User: How does an antibody grip a surface crowded with lysines and arginines, yet broken up by tyrosine, proline and methionine? That is the problem at this site on an iron chaperone from Terrimonas ferruginea.

Target: MAFTSIDAYIASCAAEHKEGLEQMRQIIRKAAPGAEEVISYAMPTFRLNDRNLIHFAANKNHIGLYPGPGVIEEFAAETTAYNGSKGSIHFPYDKALPKTLITRMVKAGIRRNEERAAKRAKK

Starting antibody Fv: VH: QVQLQQSGAELMKPGASVKISCKATGYDFTDHDIAWVKQRPGHGLEWIGEIRLYSGKTNYNEKFKGKATFTADTSSNTAYMQLSSLTSEDSAVYYCARDDDEIFIMEYWGQGTTLTVSS VL: DIQMTQTTSSLSASLGDRVTISCRASQDVGFLLNWYQQKPDGTVKLLIYYTEALASGVPSRFSGSGSGTDYSLTISNLEQEDIATYFCQQNEGRRITFGGGTKLEIK

Backbone model:
């Protein structure tokens, strides 16, 4: 089923995963108060300046956070304790989310998003 | 519209080096990565690695370290892959693809460059 | 590395058929599973990303499904232009890996 909102997406998830997904959503929302919540690439997404800022997704055993490759690189040393892909960091459902770390990654994503918006405006 | 235009076919001798180009149009070149993929005849697709255009950082599949070198020229919106010390095992079609920097999908591909290494 | 297996290397089908191509991962890829089409002339095109999302311009007769380690691409109402090799690809691991491909021919 295609989802039209993050609410619908989370409602469709396994009951035991919903609290963690909602916590992730709230951390991002608080860190990026100007961002719009949408679904993009079939994932919960926050948009800023006509671009996607950050995504997250429910995986079988973890929440995947997709903060952008520049953010992944910037935080590589601080995220060594987590599994991940080249574009995501994996947060197991059975561990508390690191609110401060996620907030810092979202804010770095905002800075990069704003730099790209400024670059587009000059063209 | 996004397009990736690769350089033409190459016929090379063993031991030589070759540089394949991938010119990008239709988007801001430094917003995304360029991935390189190898396909030998009758084989599947093999990821060689990528270059992150906003930083210039490269990431290579261990199998291709020492074989492939990625560079880019942001003034011409062109990415390059150099293959060194060519052998017959390097005969393949090589693709570049734009690797989306948000979700890491390769939505746009070049047309491919055929490399033949023979004596 | 995550190994991607397409056990069917080639198959033949008739125009109008419904065809299913399977892909198995050596471990859970968390829906991060994409499908590519390679035409006989070598042109490569993204069809499906993240298990079931259609890429831009892809006809609705293509669909994807699966979870965990088992994924499928389905082509309904097979057309002549669907002659191609189909590759799955996972994006969960540190390195991208592709399945070996399934060559589709029309009888």

Advisor: It has to balance charge pairing against close packing, since burying a charge without a partner is costly. Every structure and binding outcome here is computed, not measured. Numbering runs sequentially along each chain.

User: Does heavy-chain S55A+D101R improve, impair or maintain binding?

Advisor: It is predicted to impair binding severely. S55 only grazes target E73, but D101 lies against target P69 and forms a salt bridge with R116. An arginine there may be repelled, though the variant has no reliable pose and the two mutations are not separated.

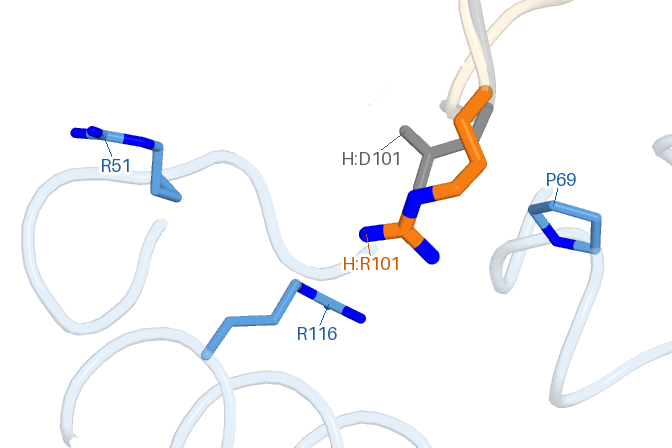
Heavy-chain D101R near target R51, P69 and R116, with the old side chain gray, the new one orange and target residues blue. Each close-up shows one of several predicted models, with close polar atoms joined by dashes; the discussion ignores those that don't recur across predictions.

User: Does light-chain N91D make it a weaker binder?

Advisor: No, predicted binding is about unchanged. Either residue just brushes target S85 and K86. The heavy chain gains contacts with target Y41 and R116 but loses a salt bridge to K119. The starting design stays.

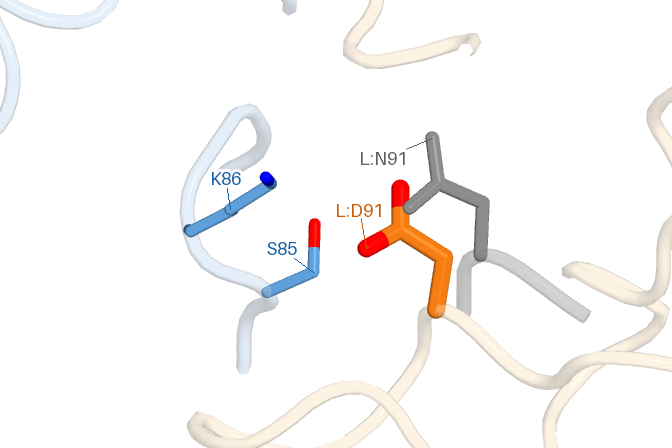
Light-chain N91D beside target S85 and K86.

User: Is heavy-chain E50H+D101W with light-chain D28E stronger or weaker than the start?

Advisor: Weaker, by prediction. E50 and D101 form salt bridges with target K86 and R116, while D28 rests against target K60. Removing both bridges plausibly hurts, but the new side chains cannot be placed with confidence.

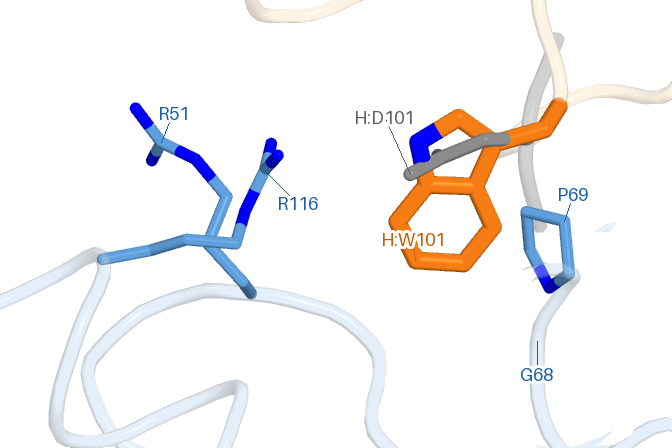
Heavy-chain D101W near target R51, G68, P69 and R116.

User: Would heavy-chain D33F+F104G with light-chain E92Y disrupt binding?

Advisor: No, it enhances predicted binding, and all three mutations carry forward. D33 has no lasting contact, whereas F33 packs against target P69. G104 gives up most of the old ring's contact with target P69, K86 and G87, and Y92 trades a hydrogen bond to target H90 for a light touch on N83 and G84. Aromatic rings suit proline, so F33 may help, but no variant isolates it.

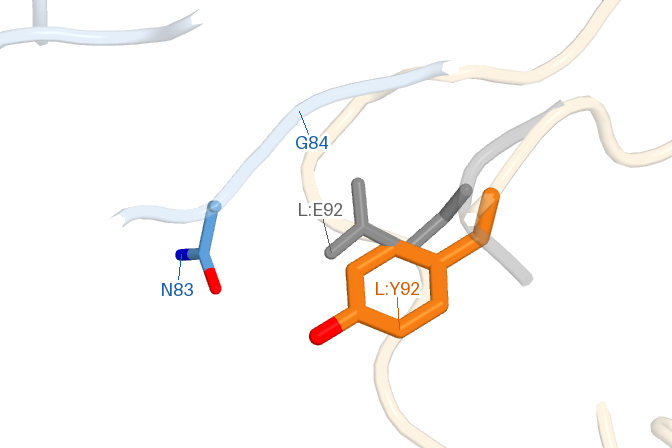
Light-chain E92Y near target N83 and G84, with the old binder laid onto the new pose.

User: True or false: heavy-chain D31T+R52Q binds about as well as the best design so far.

Advisor: False; it is predicted to bind far worse, with no dependable pose. D31 pairs with target R51 and R120, and R52 with target E73. Neutral replacements cannot form those salt bridges, which probably explains the drop.

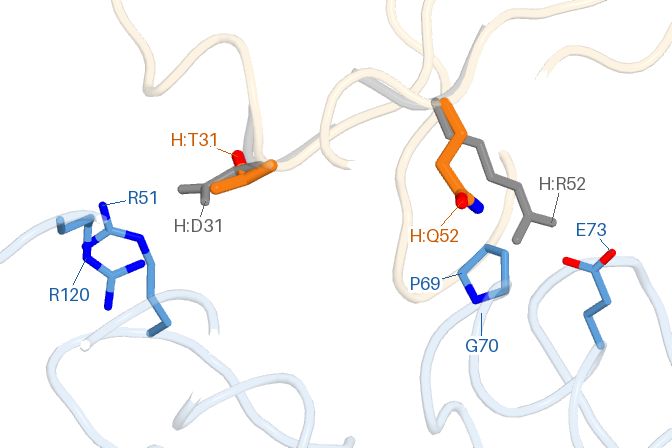
Heavy-chain D31T+R52Q laid onto the earlier design's pose, near target R51, E73 and R120.

User: Were the binder to carry heavy-chain R98F with light-chain N91S+Y92H, how would it fare?

Advisor: Likely far worse. R98 makes no steady target contact, and the light-chain pair only skims the target loop from N83 to K86. The variant's pose is uncertain, and these contacts do not explain the loss.

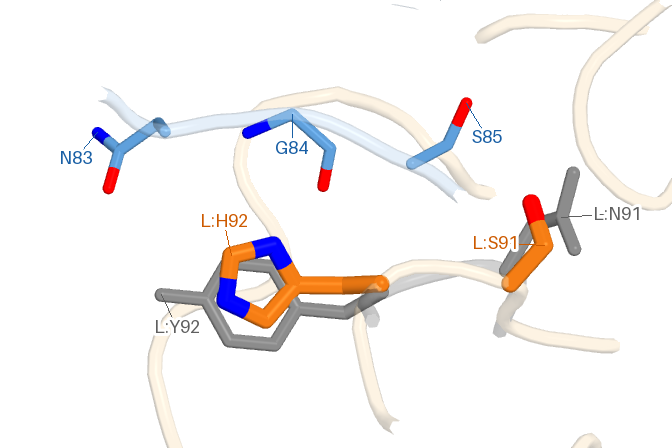
Light-chain N91S+Y92H laid onto the earlier design's pose, near target N83, G84 and S85.

User: Estimate whether heavy-chain E102F+I105L improves, impairs or maintains binding.

Advisor: It likely improves binding, and both mutations are kept. E102 hydrogen-bonds to target N52 and H55; F102 instead lies across N52, L53, H55, P67 and G68. L105 reaches target Y41, where I105 has no stable contact. Broader packing may outweigh the lost hydrogen bonds, though either mutation could be responsible.

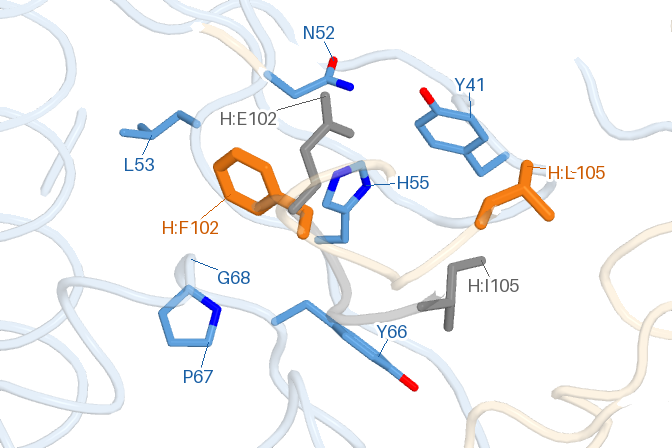
Heavy-chain E102F+I105L with target Y41, N52, L53, H55, P67 and G68.

User: Does light-chain G30D weaken binding?

Advisor: No, modelled binding stays about level, and the mutation is not kept. The glycine backbone hydrogen-bonds to target N59. Aspartate bonds to both N59 and the backbone of target K60, but light-chain Y92 loses a backbone hydrogen bond to target S85, perhaps offsetting the gain.

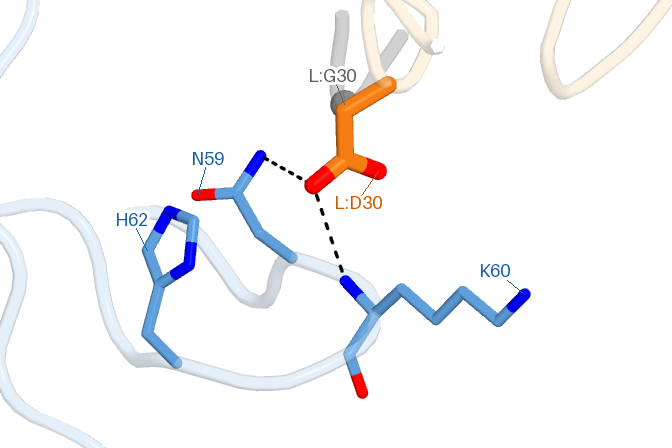
Light-chain G30D near target N59, K60 and H62.

User: Which better describes light-chain G30D+L32H, stronger or weaker than the best design so far?

Advisor: A stronger binder in the prediction, so both carry forward. L32 hardly reaches target M43 and Y66, whereas H32 hydrogen-bonds to target N59. D30 packs against N59 and K60 and bonds to the K60 backbone. Since G30D alone changes little, histidine appears to make the difference, at least alongside D30.

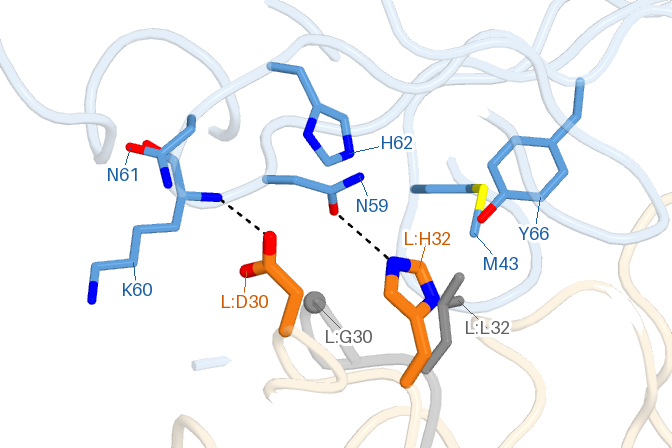
Light-chain G30D+L32H with target M43, N59, K60 and Y66.

User: Would heavy-chain F102Y with light-chain Y50L disrupt binding?

Advisor: No, computed binding looks undisturbed, though neither is kept. Y102 retains similar packing and adds hydrogen bonds to the target backbone at N52 and L53. L50 loosens the contact with target A42, and light-chain bonds to target M1, N59 and K86 disappear while one to Y66 forms. Gains and losses may cancel.

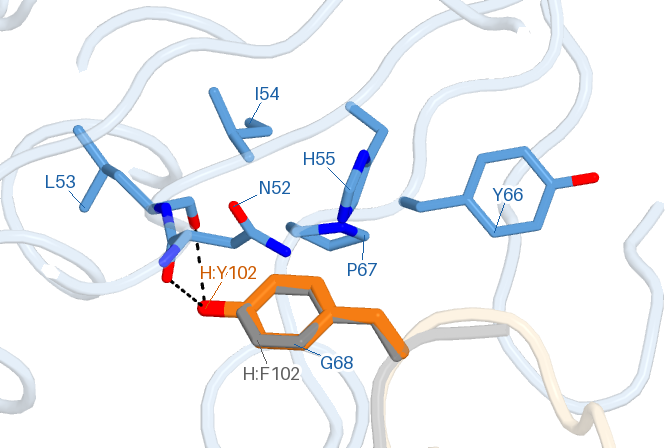
Heavy-chain F102Y with target N52, L53, H55 and Y66 to G68.

User: Claim: heavy-chain D28T+L105K with light-chain R94K matches the best design so far. True or false?

Advisor: False; expected binding is much worse. T28 loses the salt bridge to target R51, and K94 loses arginine's hold on target G84 and S85, including a backbone hydrogen bond. K105 still meets target Y41 but brings positive charge toward a basic surface. Any of these could contribute.

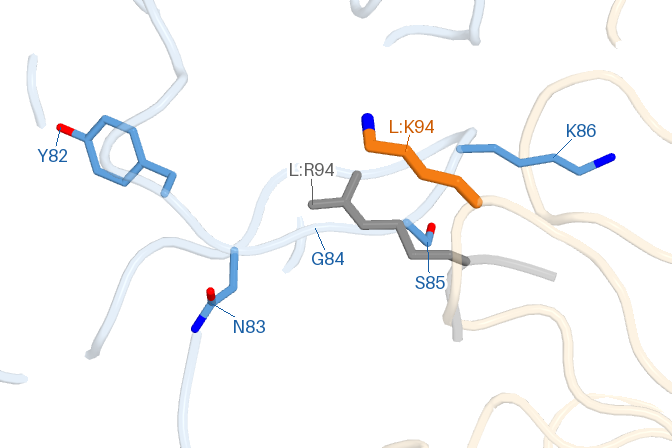
Light-chain R94K beside target Y82 to K86.

User: How would the binder fare with heavy-chain D31P+L105F?

Advisor: Likely much worse. Proline removes the salt bridge from D31 to target R51 and may distort the loop, while F105 packs against target Y41 as leucine does. Heavy-chain Y54 and D101 also lose contacts with target R116. The lost charge pairs are plausible causes.

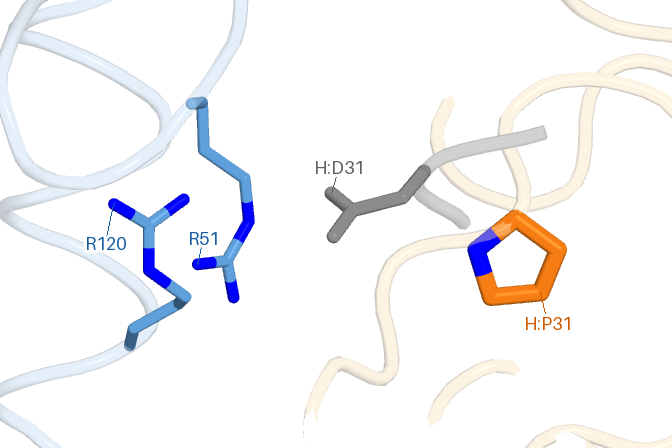
Heavy-chain D31P near target R51 and R120.

User: Should light-chain H32L+Y92E improve, impair or maintain binding?

Advisor: It likely impairs binding. Leucine gives up histidine's hydrogen bond to target N59. Y92 by now bonds to target H62 and packs against H62 and H90, whereas E92 only grazes S85 and H90. Both losses may matter.

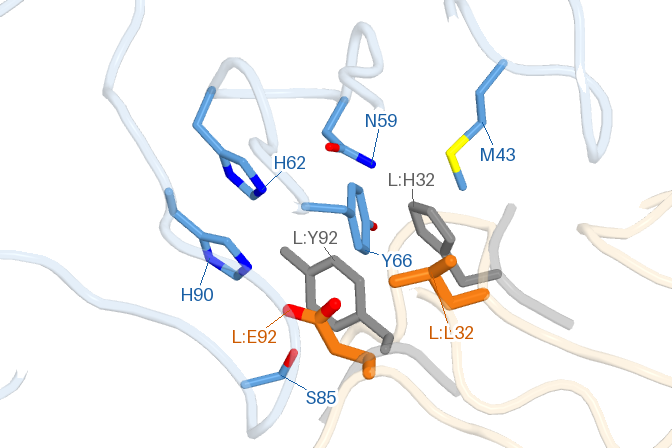
Light-chain H32L+Y92E with target N59, H62, S85 and H90.

User: Does light-chain H32S+R94G make it a weaker binder?

Advisor: Yes, it is predicted to be weaker. The shorter serine drops the bond to target N59, and glycine leaves target G84 and S85 without arginine's contacts. Light-chain D30 also lets go of target N59 and K60, suggesting that this edge of the interface loosens.

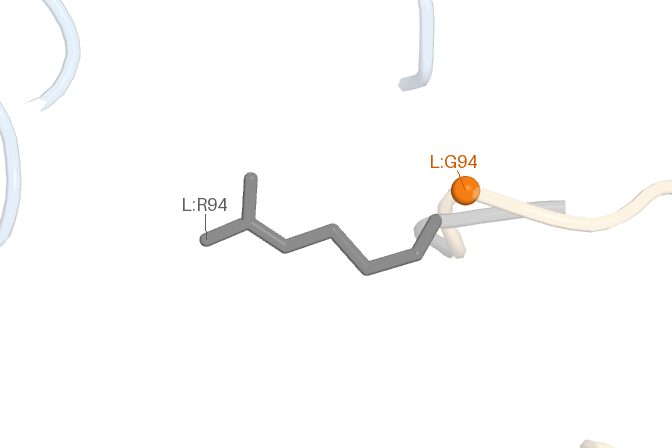
Light-chain R94G, with the old binder laid onto the new pose and no target residue close enough to draw.

User: Is heavy-chain D100E a stronger or a weaker binder than the best design so far?

Advisor: Stronger, by prediction, and it is kept. Both acids hydrogen-bond to target Y41 and pack against it, so the local contacts do not explain the gain. The extra methylene may shift the fit: heavy-chain D28 and D31 gain contacts with target R120, and Y54 with target E115, although heavy-chain D101 loses its salt bridge to target R116.

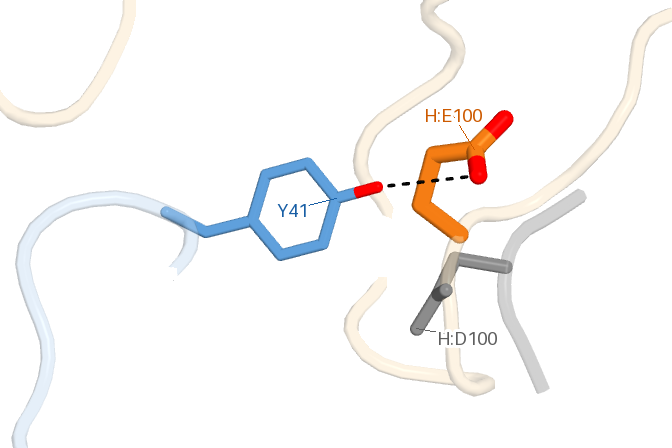
Heavy-chain D100E beside target Y41.

User: Would heavy-chain E107D disrupt binding?

Advisor: Yes, modelled binding is worse, so E107 stays. Either acid scarcely meets target Y41. The effect seems indirect, as heavy-chain Y54 loses its hold on target E115 and heavy-chain D101 its packing against target H55.

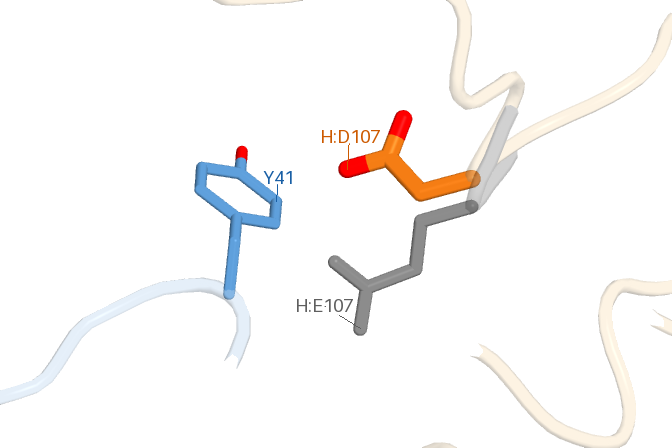
Heavy-chain E107D beside target Y41.

User: Which design is best overall, and what does this target want?

Advisor: The best carries heavy-chain D33F+D100E+E102F+F104G+I105L and light-chain G30D+L32H+E92Y. It is predicted to bind far better than the start, with a confidently modelled interface.

Final design: VH: QVQLQQSGAELMKPGASVKISCKATGYDFTDHFIAWVKQRPGHGLEWIGEIRLYSGKTNYNEKFKGKATFTADTSSNTAYMQLSSLTSEDSAVYYCARDEDFIGLMEYWGQGTTLTVSS VL: DIQMTQTTSSLSASLGDRVTISCRASQDVDFHLNWYQQKPDGTVKLLIYYTEALASGVPSRFSGSGSGTDYSLTISNLEQEDIATYFCQQNYGRRITFGGGTKLEIK

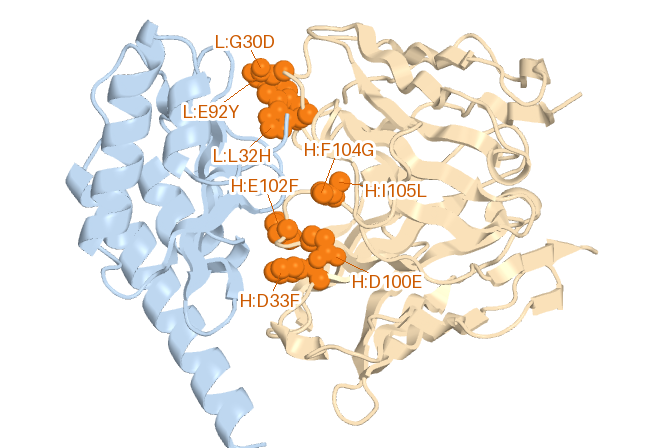
The final complex, with the target pale blue, the binder pale orange and side chains that differ from the start as orange spheres.

The predictions favor acids facing the target's basic residues: heavy-chain D28 and D31 at R51 and R120, heavy-chain E50 and D99 at K86, and light-chain D28 at K60. Heavy-chain R52 and K57 supply the opposite charge for target E73.

Between these charges, they favor hydrophobic packing. Heavy-chain F33 and F102 both end up against target P69, while heavy-chain I103 and L105 meet target Y41, where glutamate at heavy-chain 100 does better than aspartate. On the light chain, they favor hydrogen-bonding D30 and H32 at target N59 and K60, along with keeping Y92 and R94.

They argue against removing paired acids, adding positive charge at heavy-chain 101 or 105, and shortening heavy-chain E107, though only the last is tested alone. Extra hydrogen bonds do not by themselves ensure better predicted binding.